The target is a SnoaL-like domain-containing protein from Actinomycetes.

Target sequence: MQPTMVSGVPADYLHAINAGDLDAAVACFADDGYVNDARREFLGTAAVRRWIAKEMVGDHVRIDVREVLEHHGDLIIRGAYDGTFDKTNLPAELILTSYVSVRDEKIVSLVIIFTQPADY

Starting minibinder sequence: KQTPEEVYKNLKENPGGFSFPELDYLYELYEEQSKSLEENDPRYILLKKIQELIEIITKIYFP

The two are predicted to dock like this:
């Protein structure tokens, strides 16, 4: 069983989101940091800040880490997302997969998607 | 849990009542469900109409 803990700047980001700390969360990203949230793209500090403010901190998002895979400093994080957003049409637990790329102790890319196992 | 028919009705009547996590989850769920249906199946057609409406609503409420 893998540890469920994350370290470094990805951990700082998760902590900032869970604390509702917008400035700390934005500070985790490079100036040209990129977010892809289920095919919605946000590039650069201003766009990333707007997304975090509205849809993460603004929705009081809490992320409970369930699984972490690491490959050469890049992370795949599966977490249970909760918040004040409407959940009428959501499953009991919303598990989303985050792909996090870090360079020079900053997040350069964060991709968040709902994943399903492939049929092979 | 709502049926696709109920989702479609609610998206048309109260689009602002859906959160982005719901919109994305339903989009992905219906994408997966549609893979096992033929394109002329009424169920396939409904799922694709819902996905199109989700895209429109997302652009309005979560630009």
């Amino acid at each position: 069983m893998q540890p469920t803990m994350v370290s470094g700047v990805p951990a700082d980001y998760l902590h900032a989101i869970n604390a509702g700390d917008l400035d700390a969360a934005v500070a985790c990203f490079a100036d040209d940091g990129y977010v892809n949230d289920a095919r919605r793209e946000f590039l650069g500090t201003a766009a990333v800040r707007r997304w975090i403010a509205k849809e993460m901190v603004g929705d009081h998002v809490r992320i409970d880490v369930r699984e972490v895979l690491e490959h050469h400093g890049d992370l795949i994080i599966r977490g249970a997302y909760d918040g004040t957003f409407d959940k009428t049409n959501l499953p009991a637990e919303l598990i989303l997969t985050s792909y996090v790329s870090v360079r020079d102790e900053k997040i350069v890319s964060l991709v968040i998607i709902f994943t399903q196992p492939a049929d092979y | 849990k709502q049926t696709p028919e109920e989702v479609y009705k609610n998206l048309k009547e109260n689009p602002g009542g859906f959160s982005f996590p719901e919109l994305d989850y339903l989009y992905e769920l219906y994408e997966e469900q549609s893979k096992s249906l033929e394109e002329n199946d009424p169920r396939y057609i409904l799922l694709k109409k819902i996905q199109e409406l989700i895209e429109i609503i997302t652009k309005i409420y979560f630009p």

Nothing here has been measured at the bench, so every structure and every effect on binding is a model's prediction.

## Trial 1: Q2Y and F20S

Gln2, in the binder's N-terminal loop, grazes the target's Thr88 and Asn89. Phe20, in binder helix 2, rests on target Ala38 and Arg40. The prediction is an improvement on the starting design, so this variant becomes the template, the best design so far, on which further edits are made.

Tyr2 sits against target Thr88, and Ser20 hydrogen-bonds to target Arg40 and Glu55. A small hydroxyl may suit that charged patch better than a phenyl ring, though either edit could be responsible.

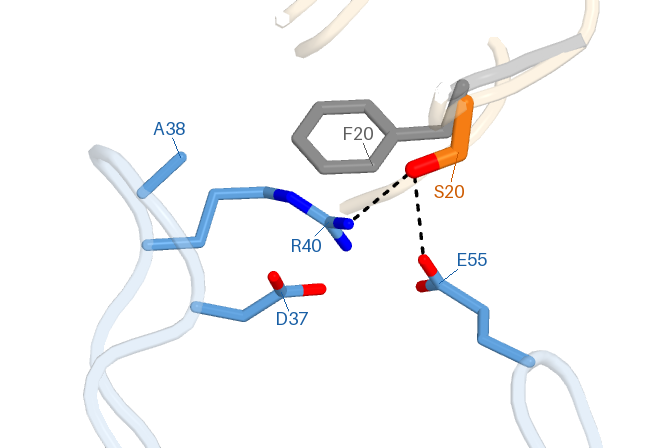
F20S near target Asp37, Ala38, Arg40 and Glu55, with the old side chain gray, the new one orange and target residues blue. Throughout, dashed lines are the polar contacts of just the one model drawn; only those that persist from model to model count as bonds in the text.

## Trial 2: D24L and I54T

Binder Asp24, in helix 2, forms a salt bridge with target Arg39 and touches Ala38 and Phe114, close to the like-charged Asp37. Binder Ile54, in helix 3, only brushes target Arg39. In silico, the pair should sharply lower affinity, so the template stays.

No reliable pose emerges. Leucine cannot make the salt bridge, which is a plausible cause, but I54T is not ruled out.

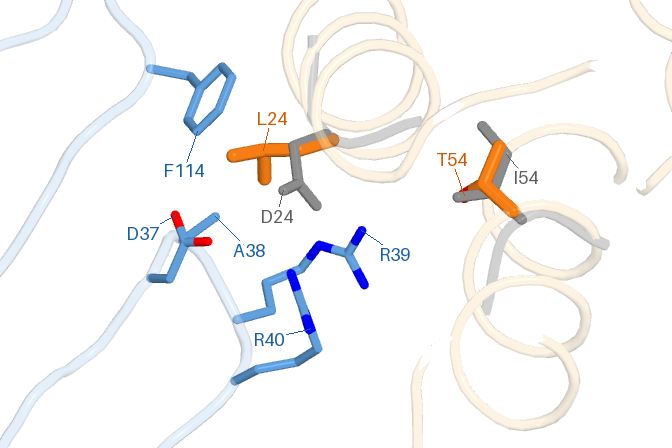
D24L and I54T overlaid on the template's pose, near target Asp37, Ala38, Arg39 and Phe114.

## Trial 3: E28D

Binder Glu28, in helix 2, leans on target Gln116. Against the template, the variant's predicted binding is judged much worse, and it is dropped.

The model cannot place it with confidence. Aspartate keeps the charge but has less reach and a lower helix propensity. Either might matter in this background, although one contact hardly explains so large a loss.

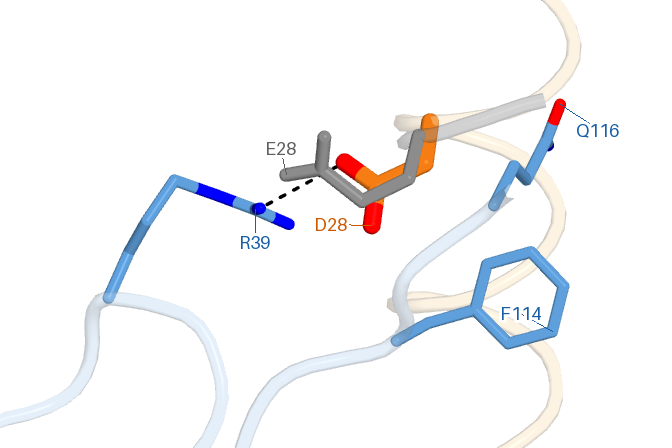
E28D with target Arg39, Phe114 and Gln116.

## Trial 4: Y2N, V7E, S19A and I54V

Binder Tyr2 contacts target Thr88, while binder Val7 (helix 1) and Ile54 skim target Asn89 and Arg39, respectively. Ser19, in the loop before helix 2, nestles against target Phe85 and Asp86 and hydrogen-bonds to the Asp86 backbone. This variant is expected to associate far less readily than the template, and is discarded.

It has no dependable pose. Alanine lacks the serine's hydrogen-bonding hydroxyl, but with four edits the blame cannot be assigned.

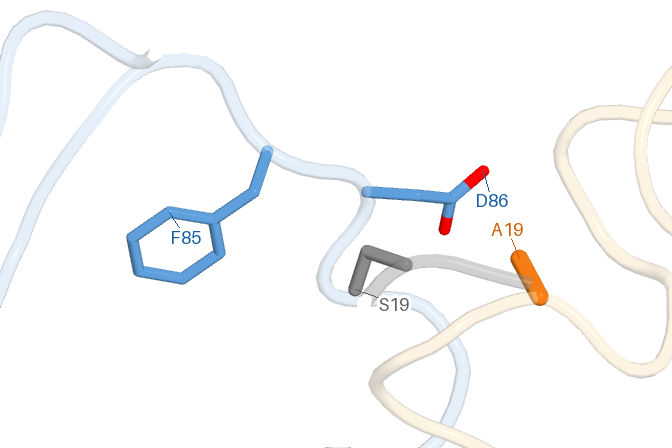
S19A overlaid on the template's pose, beside target Phe85 and Asp86.

## Trial 5: S19Y

Binder Ser19, with its close fit to target Phe85 and Asp86, now changes alone. The predicted result is a large regression, leaving the template in place.

No convincing complex is found. Tyrosine has a hydroxyl too, but at the far end of a bulky ring. The position probably needs a small side chain that can hydrogen-bond to the target backbone at short range.

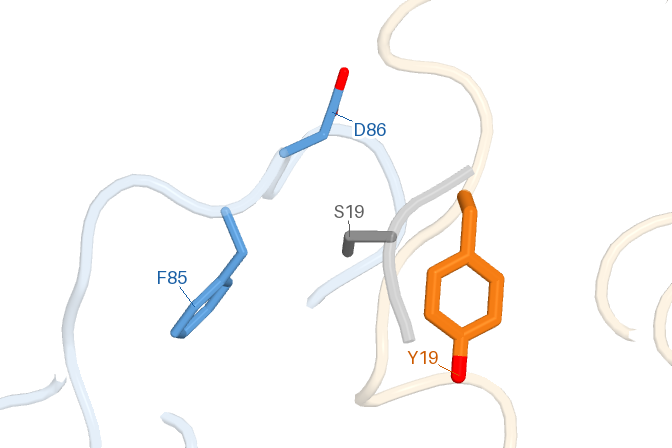
S19Y overlaid on the template's pose, next to target Phe85 and Asp86.

## Trial 6: L26Q

Binder Leu26, in helix 2, lies against target Asn89. Computationally, L26Q should cut affinity heavily, and it is not kept.

The binder docks in a different pose, with Gln26 on target Ile113. Although Asn89 is polar, a nonpolar side chain seems to suit position 26, perhaps because it also steadies the binder's own helices.

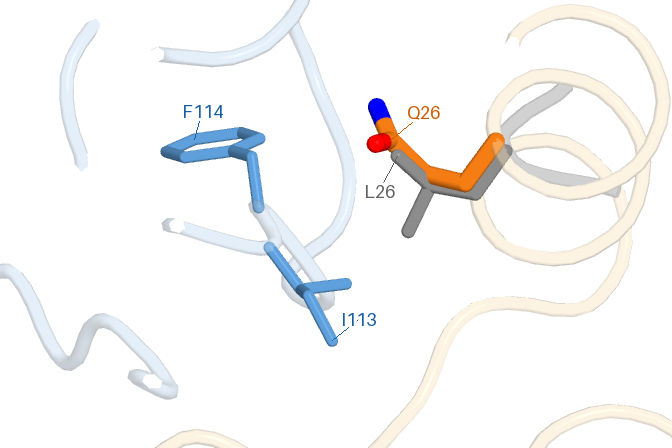
L26Q with target Ile113 and Phe114, the earlier binder superposed on the new pose.

## Trial 7: Y2Q and E28D

Binder Tyr2 rests on target Thr88, and binder Glu28 on target Gln116. Predicted binding is judged about equivalent to the template's, so neither edit is adopted.

Gln2 touches target Thr88 and Asn89 and hydrogen-bonds to Asn89, while Asp28 only skims target Phe114 and Gln116. Since E28D alone fares so poorly in trial 3, Gln2 appears to compensate, possibly through that hydrogen bond. The cost of an edit can depend on the rest of the sequence.

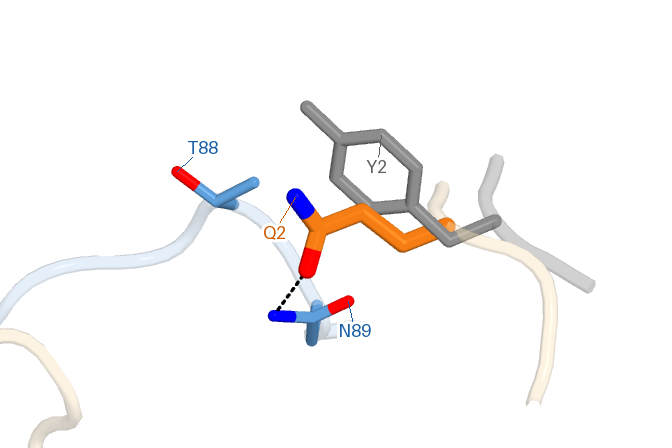
Y2Q beside target Thr88 and Asn89.

## Trial 8: F18Q, E22F, Y27W and E28I

Binder Phe18, in a loop, contacts target Asn89. In helix 2, Tyr27 lies on target Arg39 and Glu28 on target Gln116. Binder Glu22 fits along target Asp86, Lys87, Asn89 and Leu90, hydrogen-bonding to the Thr88 and Asn89 backbone and the Asn89 side chain. The modelled variant associates much less readily than the template and is set aside.

Its pose is uncertain. E22F is a natural suspect, since a phenyl ring can make none of those hydrogen bonds, but it is not tested alone.

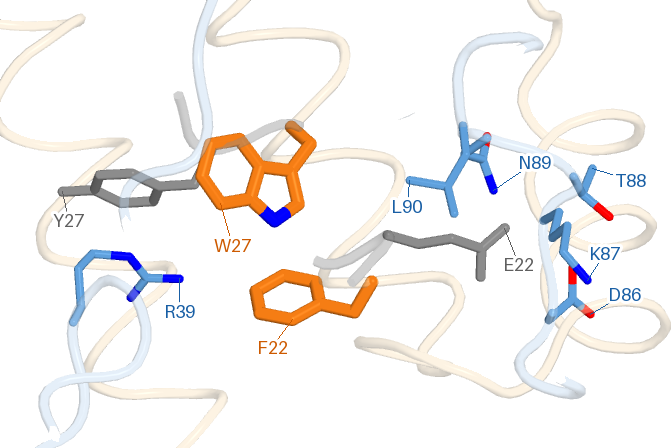
E22F and Y27W overlaid on the template's pose, with target Arg39 and the stretch from Asp86 to Leu90.

## Trial 9: Y25L

Binder Tyr25, in helix 2, covers target Leu90 and Pro91 and has a backbone hydrogen bond with target Gln116. The prediction is a steep step back from the template, which stands.

No trustworthy pose results. Aromatic rings pack well against proline, and leucine probably cannot supply the same broad, flat surface. Hydrophobicity alone seems insufficient here.

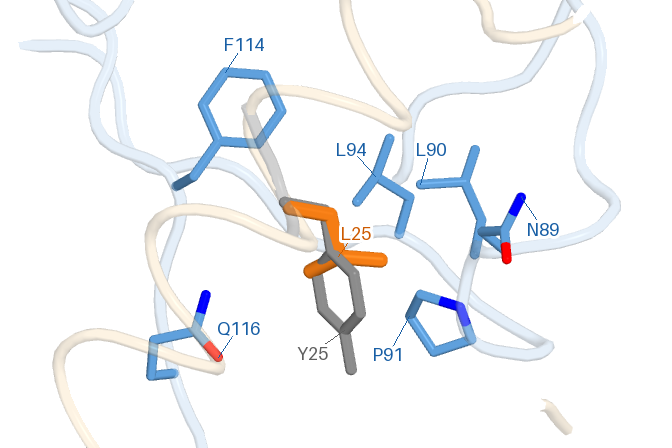
Y25L overlaid on the template's pose, near target Leu90, Pro91, Phe114 and Gln116.

## Trial 10: L29F and I54T

Binder Leu29, in helix 2, makes glancing contact with target Gln116, as binder Ile54 does with target Arg39. In silico, these edits should greatly reduce affinity, and both are dropped.

The variant has no settled pose, and such faint contacts do not explain why. The binder's own packing may be disturbed.

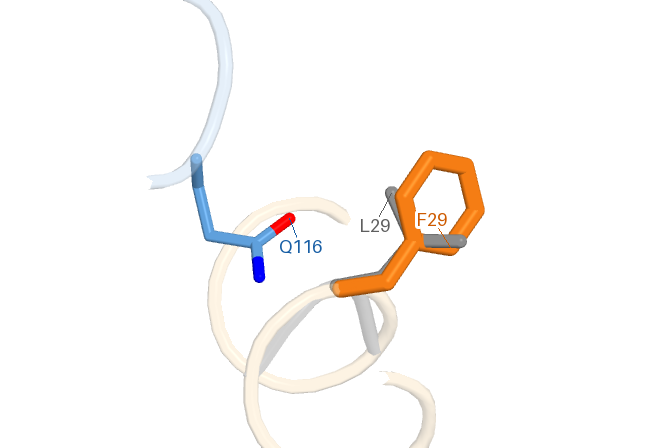
L29F overlaid on the template's pose, beside target Gln116.

## Trial 11: D24E

Binder Asp24 pairs with target Arg39 while sitting against target Ala38 and Phe114. Compared with the template, the variant is predicted to bind far worse, so aspartate stays.

Again there is no reliable pose. The charge is unchanged, which suggests that length matters. An extra methylene could misalign the salt bridge or push the carboxylate toward target Asp37.

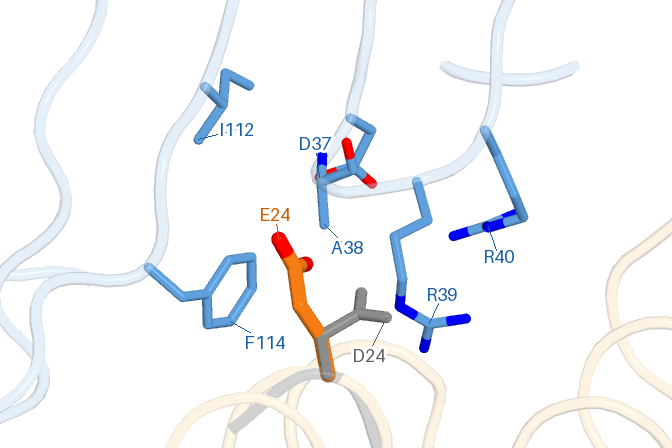
D24E overlaid on the template's pose, among target Asp37, Ala38, Arg39 and Phe114.

## Trial 12: Y2Q, P21M, I57T and F62Y

Binder Tyr2 touches target Thr88, and Pro21, early in helix 2, sits on target Phe85 and Leu90. Binder Ile57, in helix 3, has no lasting target contact. Phe62, in the C-terminal loop, lies on target Lys54 and makes a backbone hydrogen bond with target Arg40. The variant is expected to associate more readily than the template and replaces it, carrying all four edits forward.

Gln2 hydrogen-bonds to target Asn89, and Met21 reaches target Phe85, Leu94 and Phe114. Tyr62 keeps the old contacts and adds target Glu55, while Thr57 stays clear of the target. Binder Glu28 shifts from target Gln116 to Phe114. A long, flexible methionine plausibly fills the hydrophobic patch better than proline, but the gain belongs to the set.

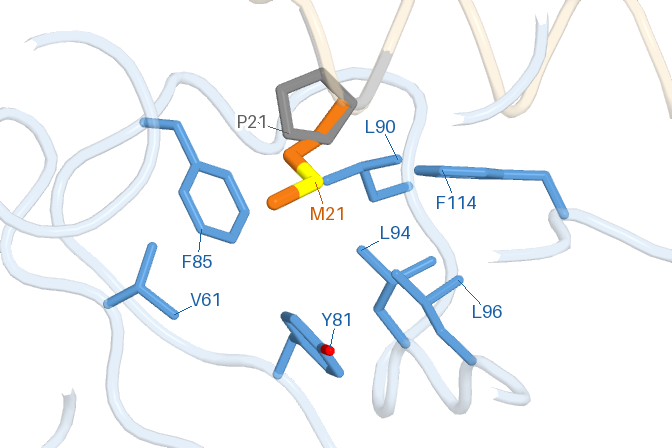
P21M among target Tyr81, Phe85, Leu90, Leu94, Leu96 and Phe114.

## Trial 13: K1M

Lys1, at the binder's N-terminus, barely reaches target Thr88 and Asn89. The computed outcome is an improvement, and this variant becomes the template.

Met1 makes a backbone-to-backbone hydrogen bond with target Thr88 and settles on Asn89 and Leu90. An uncharged, greasy side chain probably lies more comfortably on that leucine, holding the main chain where it can bond.

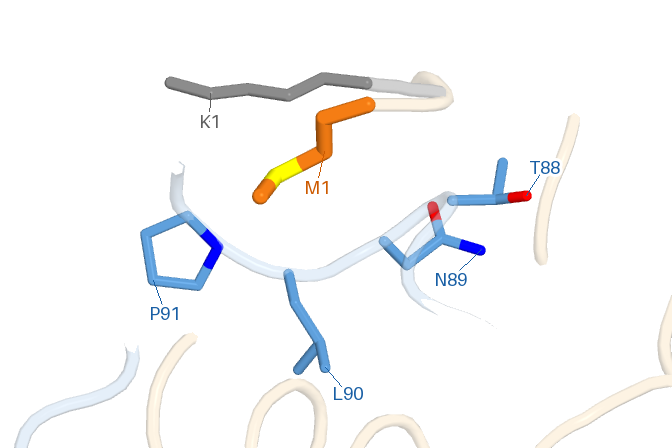
K1M with target Thr88, Asn89, Leu90 and Pro91.

## Trial 14: V7Q and L26E

Binder Val7 brushes target Asn89, and binder Leu26 presses against it. By the model's estimate, the pair should lower affinity drastically, so the template is unchanged.

No credible pose is found. Like trial 6, this fits a need for a nonpolar residue at position 26, though V7Q may contribute.

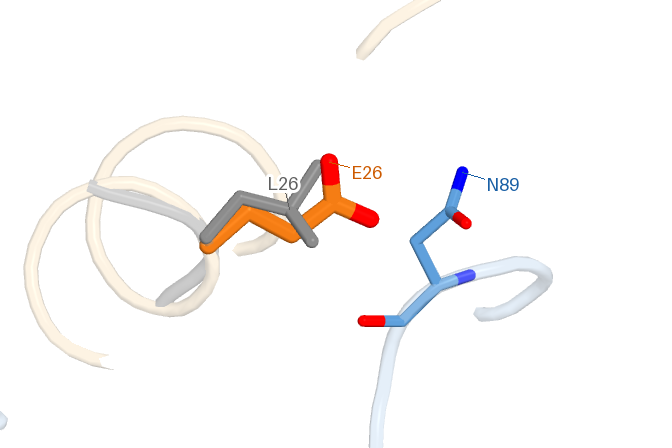
L26E overlaid on the template's pose, next to target Asn89.

## Trial 15: E28Q

Binder Glu28 now rests on target Phe114. The variant's predicted binding is judged worse than the template's, and glutamate is retained.

Gln28 only grazes target Phe114, which binder Tyr25 now also touches. The amide is about the same size as the carboxylate, so charge may matter, but no salt bridge is seen that would explain it.

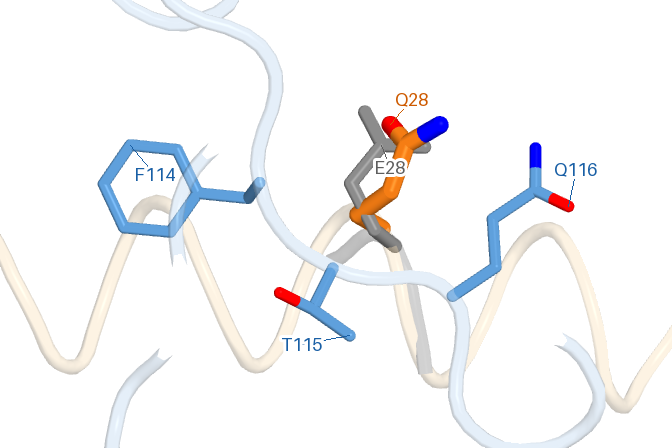
E28Q near target Phe114, Thr115 and Gln116.

## Trial 16: S20F, D24G, E28D and E32I

All four positions are in binder helix 2. Ser20 hydrogen-bonds to target Glu55, Asp24 pairs with target Arg39, Glu28 touches target Phe114, and Glu32 has no persistent target contact. The variant is predicted to associate far less readily than the template and is not adopted.

The model finds no firm pose. The groups making a hydrogen bond and a salt bridge are both gone, and glycine may loosen the helix, but these effects cannot be separated.

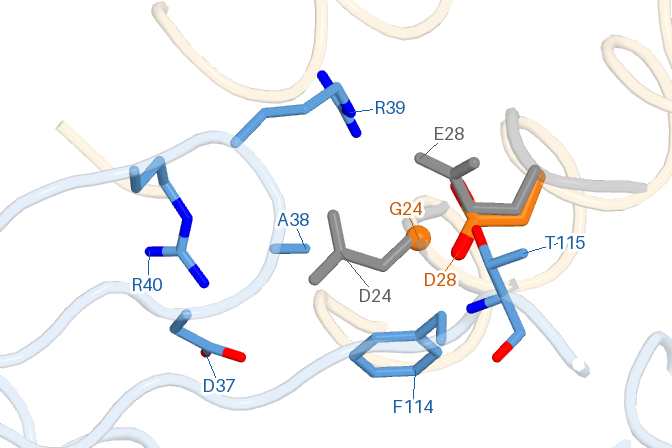
D24G and E28D overlaid on the template's pose, with target Asp37, Ala38, Arg39 and Phe114.

## The best design

The best overall is the trial 13 variant, predicted to bind far better than the start, with a confidently modelled interface. It carries K1M, F20S, P21M, I57T and F62Y, with position 2 back at glutamine.

Final sequence: MQTPEEVYKNLKENPGGFSSMELDYLYELYEEQSKSLEENDPRYILLKKIQELIEITTKIYYP

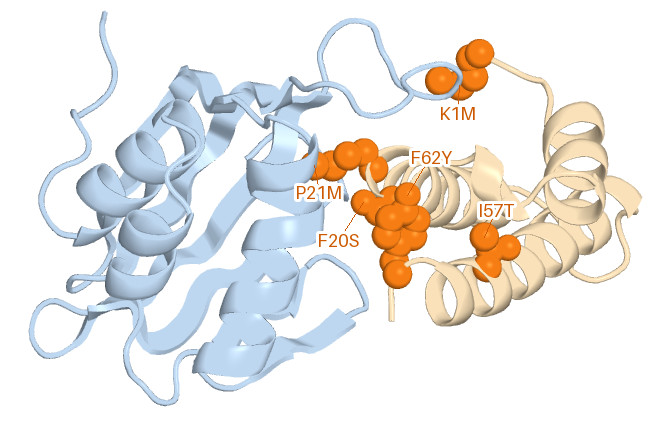
The whole final complex, target pale blue and binder pale orange, with side chains that differ from the start as orange spheres.

## What this target wants

The predictions favor a binder that grips the target loop from Phe85 to Pro91. That means a small hydroxyl at binder position 19 and an aromatic ring at 25, along with the hydrogen bonds of Glu22 and Gln2. Methionine is favored at position 1 and, as part of a group of edits, at 21, where it meets target Phe85, Leu90, Leu94 and Phe114.

On the charged side of the site, the predictions favor a short acid at binder position 24, facing target Arg39. Binder Ser20 and Tyr62 both reach target Glu55, though neither is tested alone. Position 26 does best as leucine and 28 as glutamate.

The predictions argue against bulk at binder position 19, polar residues at 26 and trading the ring at 25 for leucine. Even conservative edits call for care: D24E and E28Q both lower predicted affinity, and E28D is tolerated only alongside Y2Q.